The target is a protein from Leptospira that contains an antitoxin SocA-like Panacea domain. The site of interest combines parts of several helices and strands with loops that carry aromatic side chains.

Target sequence: MQKYEAITIFLLEHISDLSQTKWNKLLFFVDGAAQSYLSQQITDLKYIKLPYGPVPFDYSNKIQSMHYNKIIKREAVNGSFDNKIFIKKTANYEDQLLNVKTEFIDSNQILIIQKVIEVFKTWTANLLSDFSHELDAWKIPKMYSDIDLNTLKNDNYLKKKYNEPNFGNLLIKQ

The starting design is a 66-residue minibinder: MEEVLVILIDRFGGPSPMIRVPASRADAKAEEIVESVLRFDPGATIEIERGENSDGDRVIGVLVKR

Predicted structure:
Amino acid sequence: MQKYEAITIFLLEHISDLSQTKWNKLLFFVDGAAQSYLSQQITDLKYIKLPYGPVPFDYSNKIQSMHYNKIIKREAVNGSFDNKIFIKKTANYEDQLLNVKTEFIDSNQILIIQKVIEVFKTWTANLLSDFSHELDAWKIPKMYSDIDLNTLKNDNYLKKKYNEPNFGNLLIKQ
Amino acid sequence: MEEVLVILIDRFGGPSPMIRVPASRADAKAEEIVESVLRFDPGATIEIERGENSDGDRVIGVLVKR
Repeated sequence: MQKYEAITIFLLEHISDLSQTKWNKLLFFVDGAAQSYLSQQITDLKYIKLPYGPVPFDYSNKIQSMHYNKIIKREAVNGSFDNKIFIKKTANYEDQLLNVKTEFIDSNQILIIQKVIEVFKTWTANLLSDFSHELDAWKIPKMYSDIDLNTLKNDNYLKKKYNEPNFGNLLIKQ
Repeated sequence: MEEVLVILIDRFGGPSPMIRVPASRADAKAEEIVESVLRFDPGATIEIERGENSDGDRVIGVLVKR
């Protein structure tokens, strides 16, 4: 199981309306926070600047791959022109979640993911996209270029939300 | 051979291809994508963005607006 797949399973414990757009942004914020606080992103994903905000490179194929490998259920809303793609739990979800928590992500990575979920779980996909445009991480690169996750550590809003009392003190220092 | 990255950008849409094609086929590929979008959503507004990323890769963005 790859790291981005493991994070996806973990996100599904807390987020019932996990659209493709929300998934793109939450992975970006998870890896960004890991880069800022652990000096290393959790996944090996590359993030690119697109007009609607940062996304993992080739994200549509990654979601399809998870579906074909039975890691998640890809659900398209096709009955009307809604065009939305949602990521849903499989029948094996509880076993997958236990395996993720014990085998694929460590305690510091779990704390990072939990903090990002705490900040953003109630945000709409549109709000996440709009907020991503306010970030230097999105503004600085040329359109369609790789995003430097190190620039997220300088954002005042994220610093405030992530550095609330105790977050930095909860991480196990290396 | 020079390649162009052709990207469908749809905030709410279904499959969002990101595909490298030979430069000689890039405009045709973008047109195929536009025709596919309009076949299923005739009311969509399509913008074509042409550019270059920081590595010098040529890009055609097919942006769906609603």

In this design, the binder's strands lay Ile7, Ile9, Val59 and Leu63 against a target surface formed by Leu50, Pro51, Tyr52 and Tyr144. A binder loop that includes Arg11, Gly14 and Ser16 reaches target Thr21, Tyr59, Asn83 and Asp130, while binder Asp41 and Arg66 rest on target Phe81. All structures here are computed, and each effect comes from a model's assessment of the interface, not from measurement.

The first mutant carries D41I, and the predicted effect is negative. Binder Asp41 sits in a loop against target Phe81. Isoleucine might seem a natural partner for an aromatic ring, yet the model cannot place this mutant on the target reliably. The loop may accommodate a bulky hydrophobic group poorly, but there are no new contacts to confirm this.

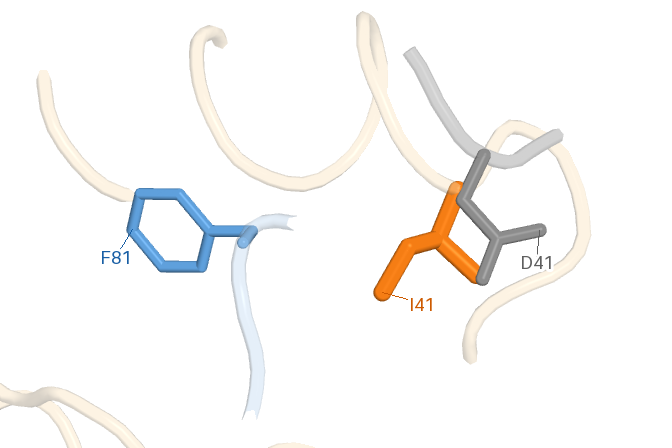
D41I beside target Phe81, with the old side chain in gray, the new one in orange and the target in blue. Only one of the repeated predictions is pictured each time, with dashes for its possible hydrogen bonds; the text follows the consensus of the predictions, so the two can differ.

With R11V, the design is expected to be a weaker binder. From its loop, binder Arg11 lies against target Tyr52, hydrogen-bonds to Asn126 and forms a salt bridge with Asp130, while its backbone bonds to Thr21. The valine mutant yields no trustworthy complex, plausibly because a short, uncharged side chain cannot supply the polar links used in the starting arrangement.

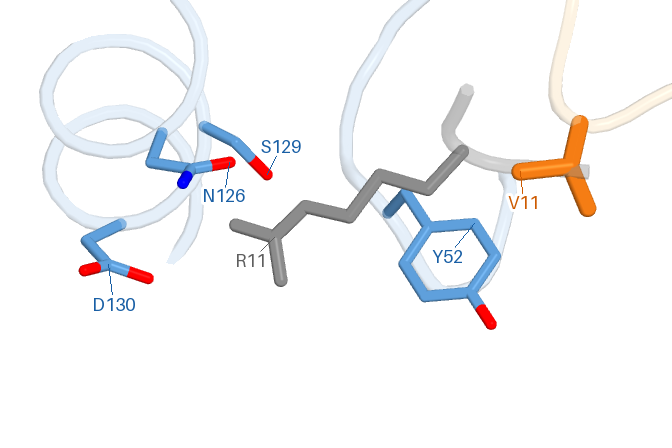
R11V with target Tyr52, Asn126, Ser129 and Asp130.

V59A, in the binder's fourth strand, has a negative predicted effect. Val59 presses against target Tyr144, and with alanine there the binder's position becomes uncertain. Removing two methyl groups probably leaves the ring less well covered, and alanine also favors a strand less than valine does.

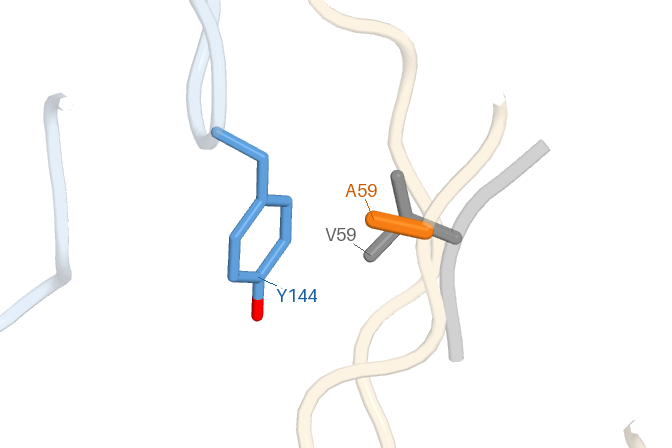
V59A next to target Tyr144.

V59N, at the same position, is also expected to give a weaker binder than the start. Asparagine is close to valine in size, but again no dependable complex emerges. Together, the two mutants suggest that the contact with target Tyr144 needs both adequate bulk and a nonpolar surface.

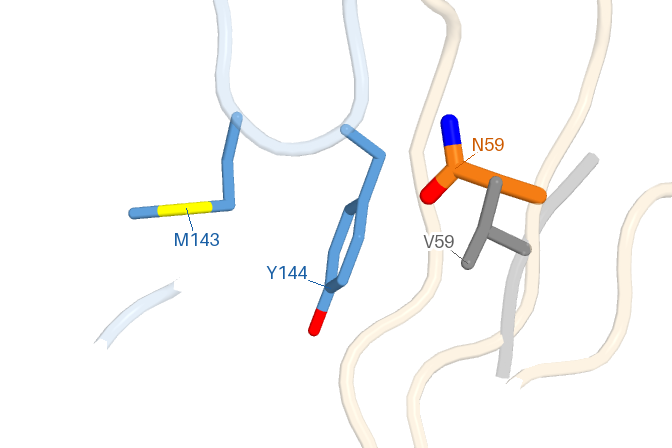
V59N with target Met143 and Tyr144.

The next substitution is G14L, and its predicted effect is large and positive. Binder Gly14, in a loop, offers only a backbone hydrogen bond to the backbone of target Asn83. Leucine instead nestles against target Gln20, Thr21 and Tyr59, and the binder shifts on the target.

In the new arrangement, binder Arg11 gains a salt bridge with target Asp82, the backbone of binder Phe12 bonds to target Thr21, and binder Pro15 meets target Leu50. In exchange, binder Ile9 leaves target Tyr144, and Arg11 gives up target Tyr52 and Asn126. Burying the leucine probably drives the gain, although the rearranged contacts may contribute. This mutant becomes the best design so far.

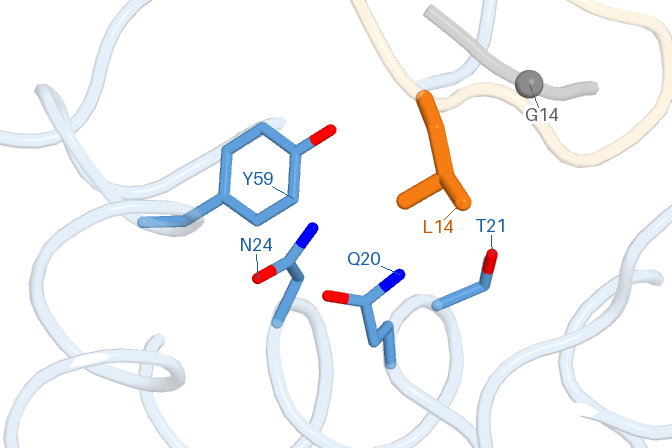
G14L with target Gln20, Thr21, Asn24 and Tyr59, the old binder overlaid on the new pose.

Adding S54E to that design leaves predicted binding about the same. Binder Ser54, in a loop, hydrogen-bonds to target Ser145 through both backbone and side chain. Glutamate keeps the backbone bond, lies along target Pro141, Lys142 and Ser145, and bonds to the backbone of Lys142. The added contact may merely offset the lost serine bond and the cost of ordering a flexible side chain. Serine stays.

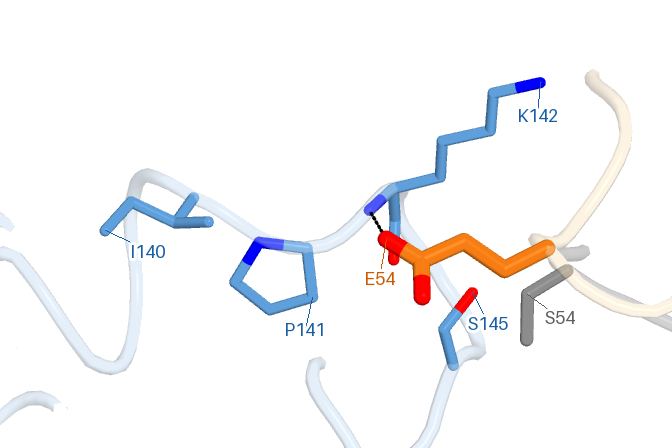
S54E with target Ile140, Pro141, Lys142 and Ser145.

The F40K mutant is expected to be a stronger binder. Phe40, in the binder's first helix, leans on target Phe81, whereas lysine only grazes Phe81 and Asp82. Direct contacts therefore do not explain the gain. One possibility is that a positive charge suits the neighborhood of target Asp82, which lies close to the binder's own Asp41. F40K joins G14L in the best design so far.

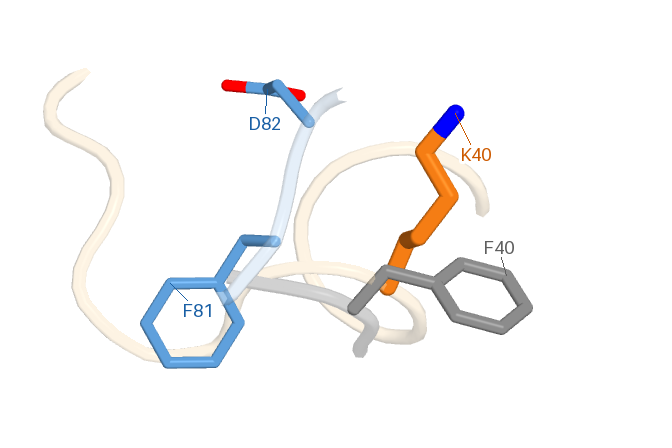
F40K near target Phe81 and Asp82.

S54E returns, now with Lys40 present, and the predicted effect is again neutral. Glutamate makes the same trade, giving up the side-chain bond to target Ser145 for a bond to the backbone of Lys142 and broader contact with that loop. The substitution is not carried forward.

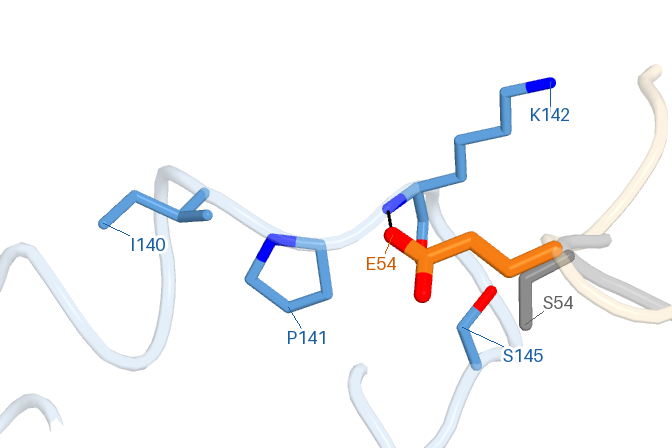
S54E in the Lys40 design, with target Ile140, Pro141, Lys142 and Ser145.

For G13V, the predicted effect is strongly negative. Binder Gly13 makes only glancing contact with target Tyr52 and Val55, yet with valine the model finds no convincing way to dock the binder. Glycine fits tight spaces and adopts backbone angles that are difficult for a branched residue. Either property could matter in the loop that presents Leu14.

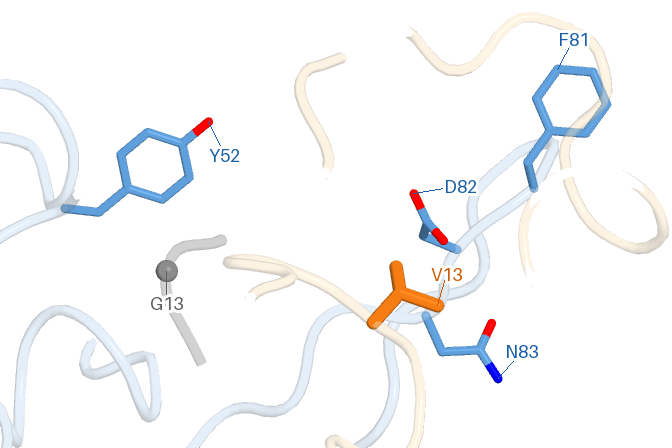
G13V overlaid on the earlier design's pose, with target Tyr52, Phe81, Asp82 and Asn83.

The D41T mutant is expected to bind about as well as the best design so far, which stays unchanged. Threonine preserves the contact with target Phe81 and removes a negative charge near target Asp82. Relieving that repulsion brings no evident benefit, perhaps because neighboring binder Lys40 already compensates for it.

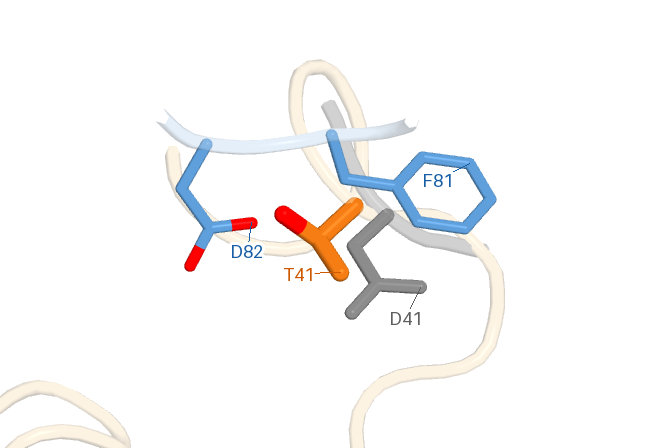
D41T beside target Phe81 and Asp82.

F12Q makes little predicted difference and is not kept. In its loop, binder Phe12 touches target Asp82 and Lys84, and its backbone hydrogen-bonds to Thr21. Glutamine loses the Asp82 contact but retains the others. The aromatic ring thus appears dispensable, and the backbone may be the more useful part of this residue.

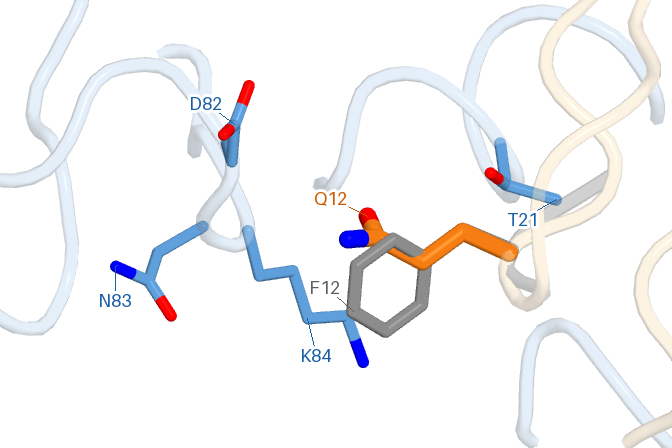
F12Q with target Thr21, Asp82, Asn83 and Lys84.

With L14Q, the design is expected to be a much weaker binder. Glutamine forms a hydrogen bond to target Gln20 in place of leucine's snug fit against Gln20, Thr21 and Tyr59. Elsewhere, binder Glu52 gains a salt bridge with target Lys142, while binder Met18 leaves target Tyr144 and binder Ser54 loses its side-chain bond to target Ser145. The new polar interactions, which must compete with water, apparently cannot replace the nonpolar packing.

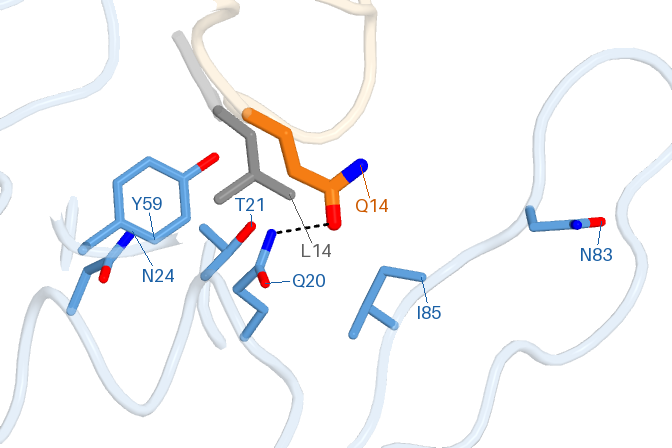
L14Q among target Gln20, Thr21, Asn24, Tyr59, Asn83 and Ile85.

G51A, in the binder's third strand, has a positive predicted effect. Gly51 has no consistent contact with the target, but alanine's methyl group reaches target Tyr144. Binder Asn53 also gains a hydrogen bond to the backbone of that tyrosine. Better coverage of the ring, and perhaps a less flexible strand, could account for the gain. The best design so far now carries G14L, F40K and G51A.

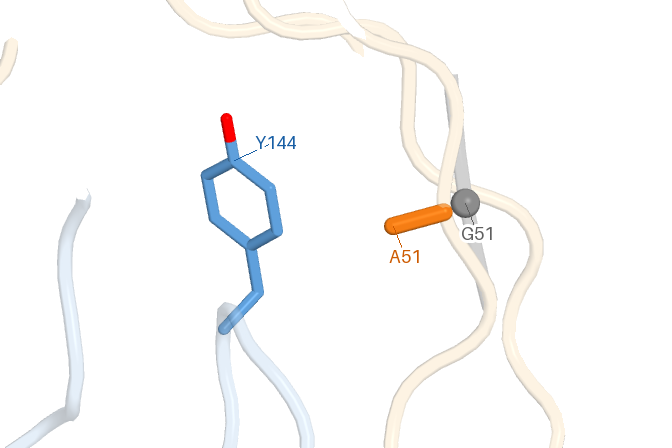
G51A next to target Tyr144.

The predicted effect of L14W is large and negative. Tryptophan still touches target Gln20 and Tyr59, but loses leucine's contact with Thr21. Hydrophobic character alone seems insufficient here, since a broad, rigid ring probably fits this part of the target less well than a compact aliphatic group. Leucine stays.

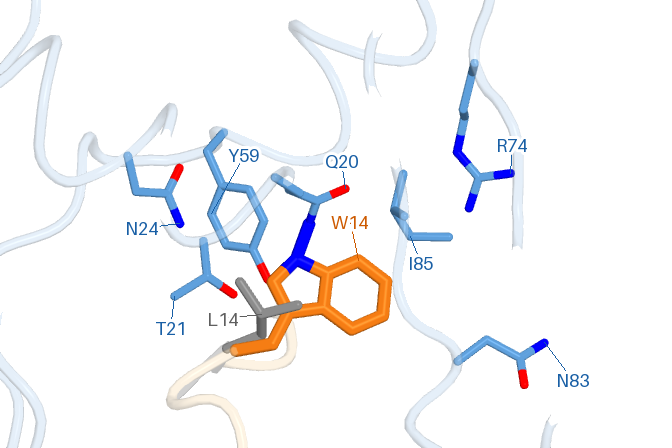
L14W among target Gln20, Thr21, Asn24, Tyr59, Arg74, Asn83 and Ile85.

The G61R mutant is expected to be a far weaker binder. Gly61, in the binder's fourth strand, only brushes target Tyr144, and with arginine the model no longer settles on a credible complex. This position lies between binder Val59 and Leu63 on the contacting face, where a long, charged side chain would probably crowd the target.

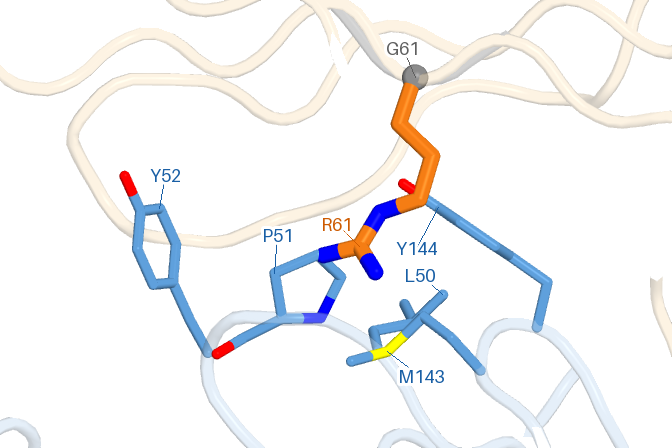
G61R overlaid on the earlier design's pose, with target Leu50, Pro51, Tyr52, Met143 and Tyr144.

D41A has a neutral predicted effect, so aspartate is retained. Alanine rests on target Phe81, as aspartate and threonine do, which suggests that this loop position accepts small side chains with or without charge. The isoleucine result comes from the starting design, so its difference could reflect either size or background.

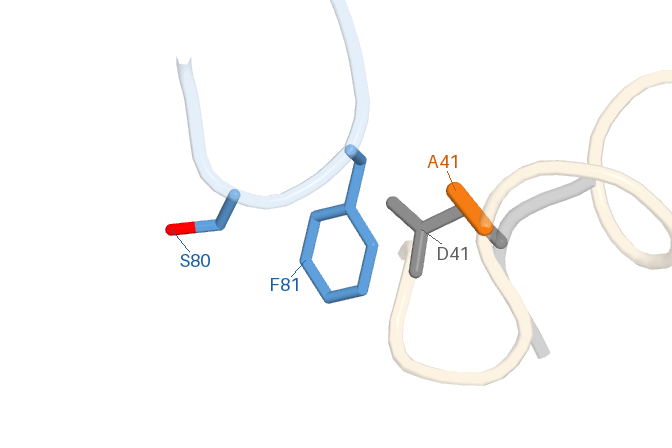
D41A beside target Ser80 and Phe81.

The best design overall combines G14L, F40K and G51A. Its interface is modelled with confidence, and it is expected to be a much stronger binder than the start.

Final sequence: MEEVLVILIDRFGLPSPMIRVPASRADAKAEEIVESVLRKDPGATIEIERAENSDGDRVIGVLVKR

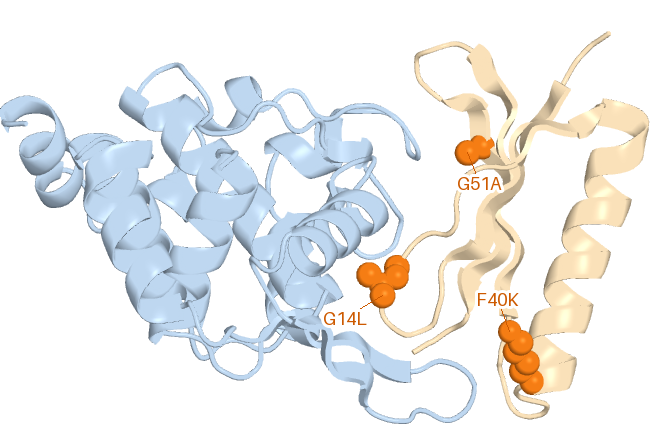
The whole final complex, with the target in pale blue, the binder in pale orange and the side chains changed by G14L, F40K and G51A as orange spheres.

For this target, the predictions favor closely fitted nonpolar side chains in two regions. Against target Gln20, Thr21 and Tyr59, binder position 14 does far better with leucine than with glycine, glutamine or tryptophan, and binder Pro15 extends the packing to target Leu50 and Val55. Around target Tyr144, small to medium nonpolar groups such as binder Ile7, Ala51 and Val59 cover the ring, while binder Ile9 and Leu63 meet nearby target Pro51.

Polar contacts support this packing. Binder Glu49, Asn53 and Ser54 hydrogen-bond to target Tyr144 or Ser145, and the backbones of binder Phe12 and Val64 bond to target Thr21 and Tyr52, respectively. Target Asp130 pairs with a binder arginine, Arg11 at the start and Arg66 in the final design. Near target Phe81 and Asp82, the predictions prefer lysine to phenylalanine at binder position 40, and they tolerate some variation at binder positions 12, 41 and 54.

In the starting binder, the predictions disfavor valine at 11, isoleucine at 41, and a smaller or polar residue at 59. In the later designs, they argue against a polar or oversized side chain at 14, and against adding bulk at binder Gly13 or Gly61, where light contact need not mean spare room.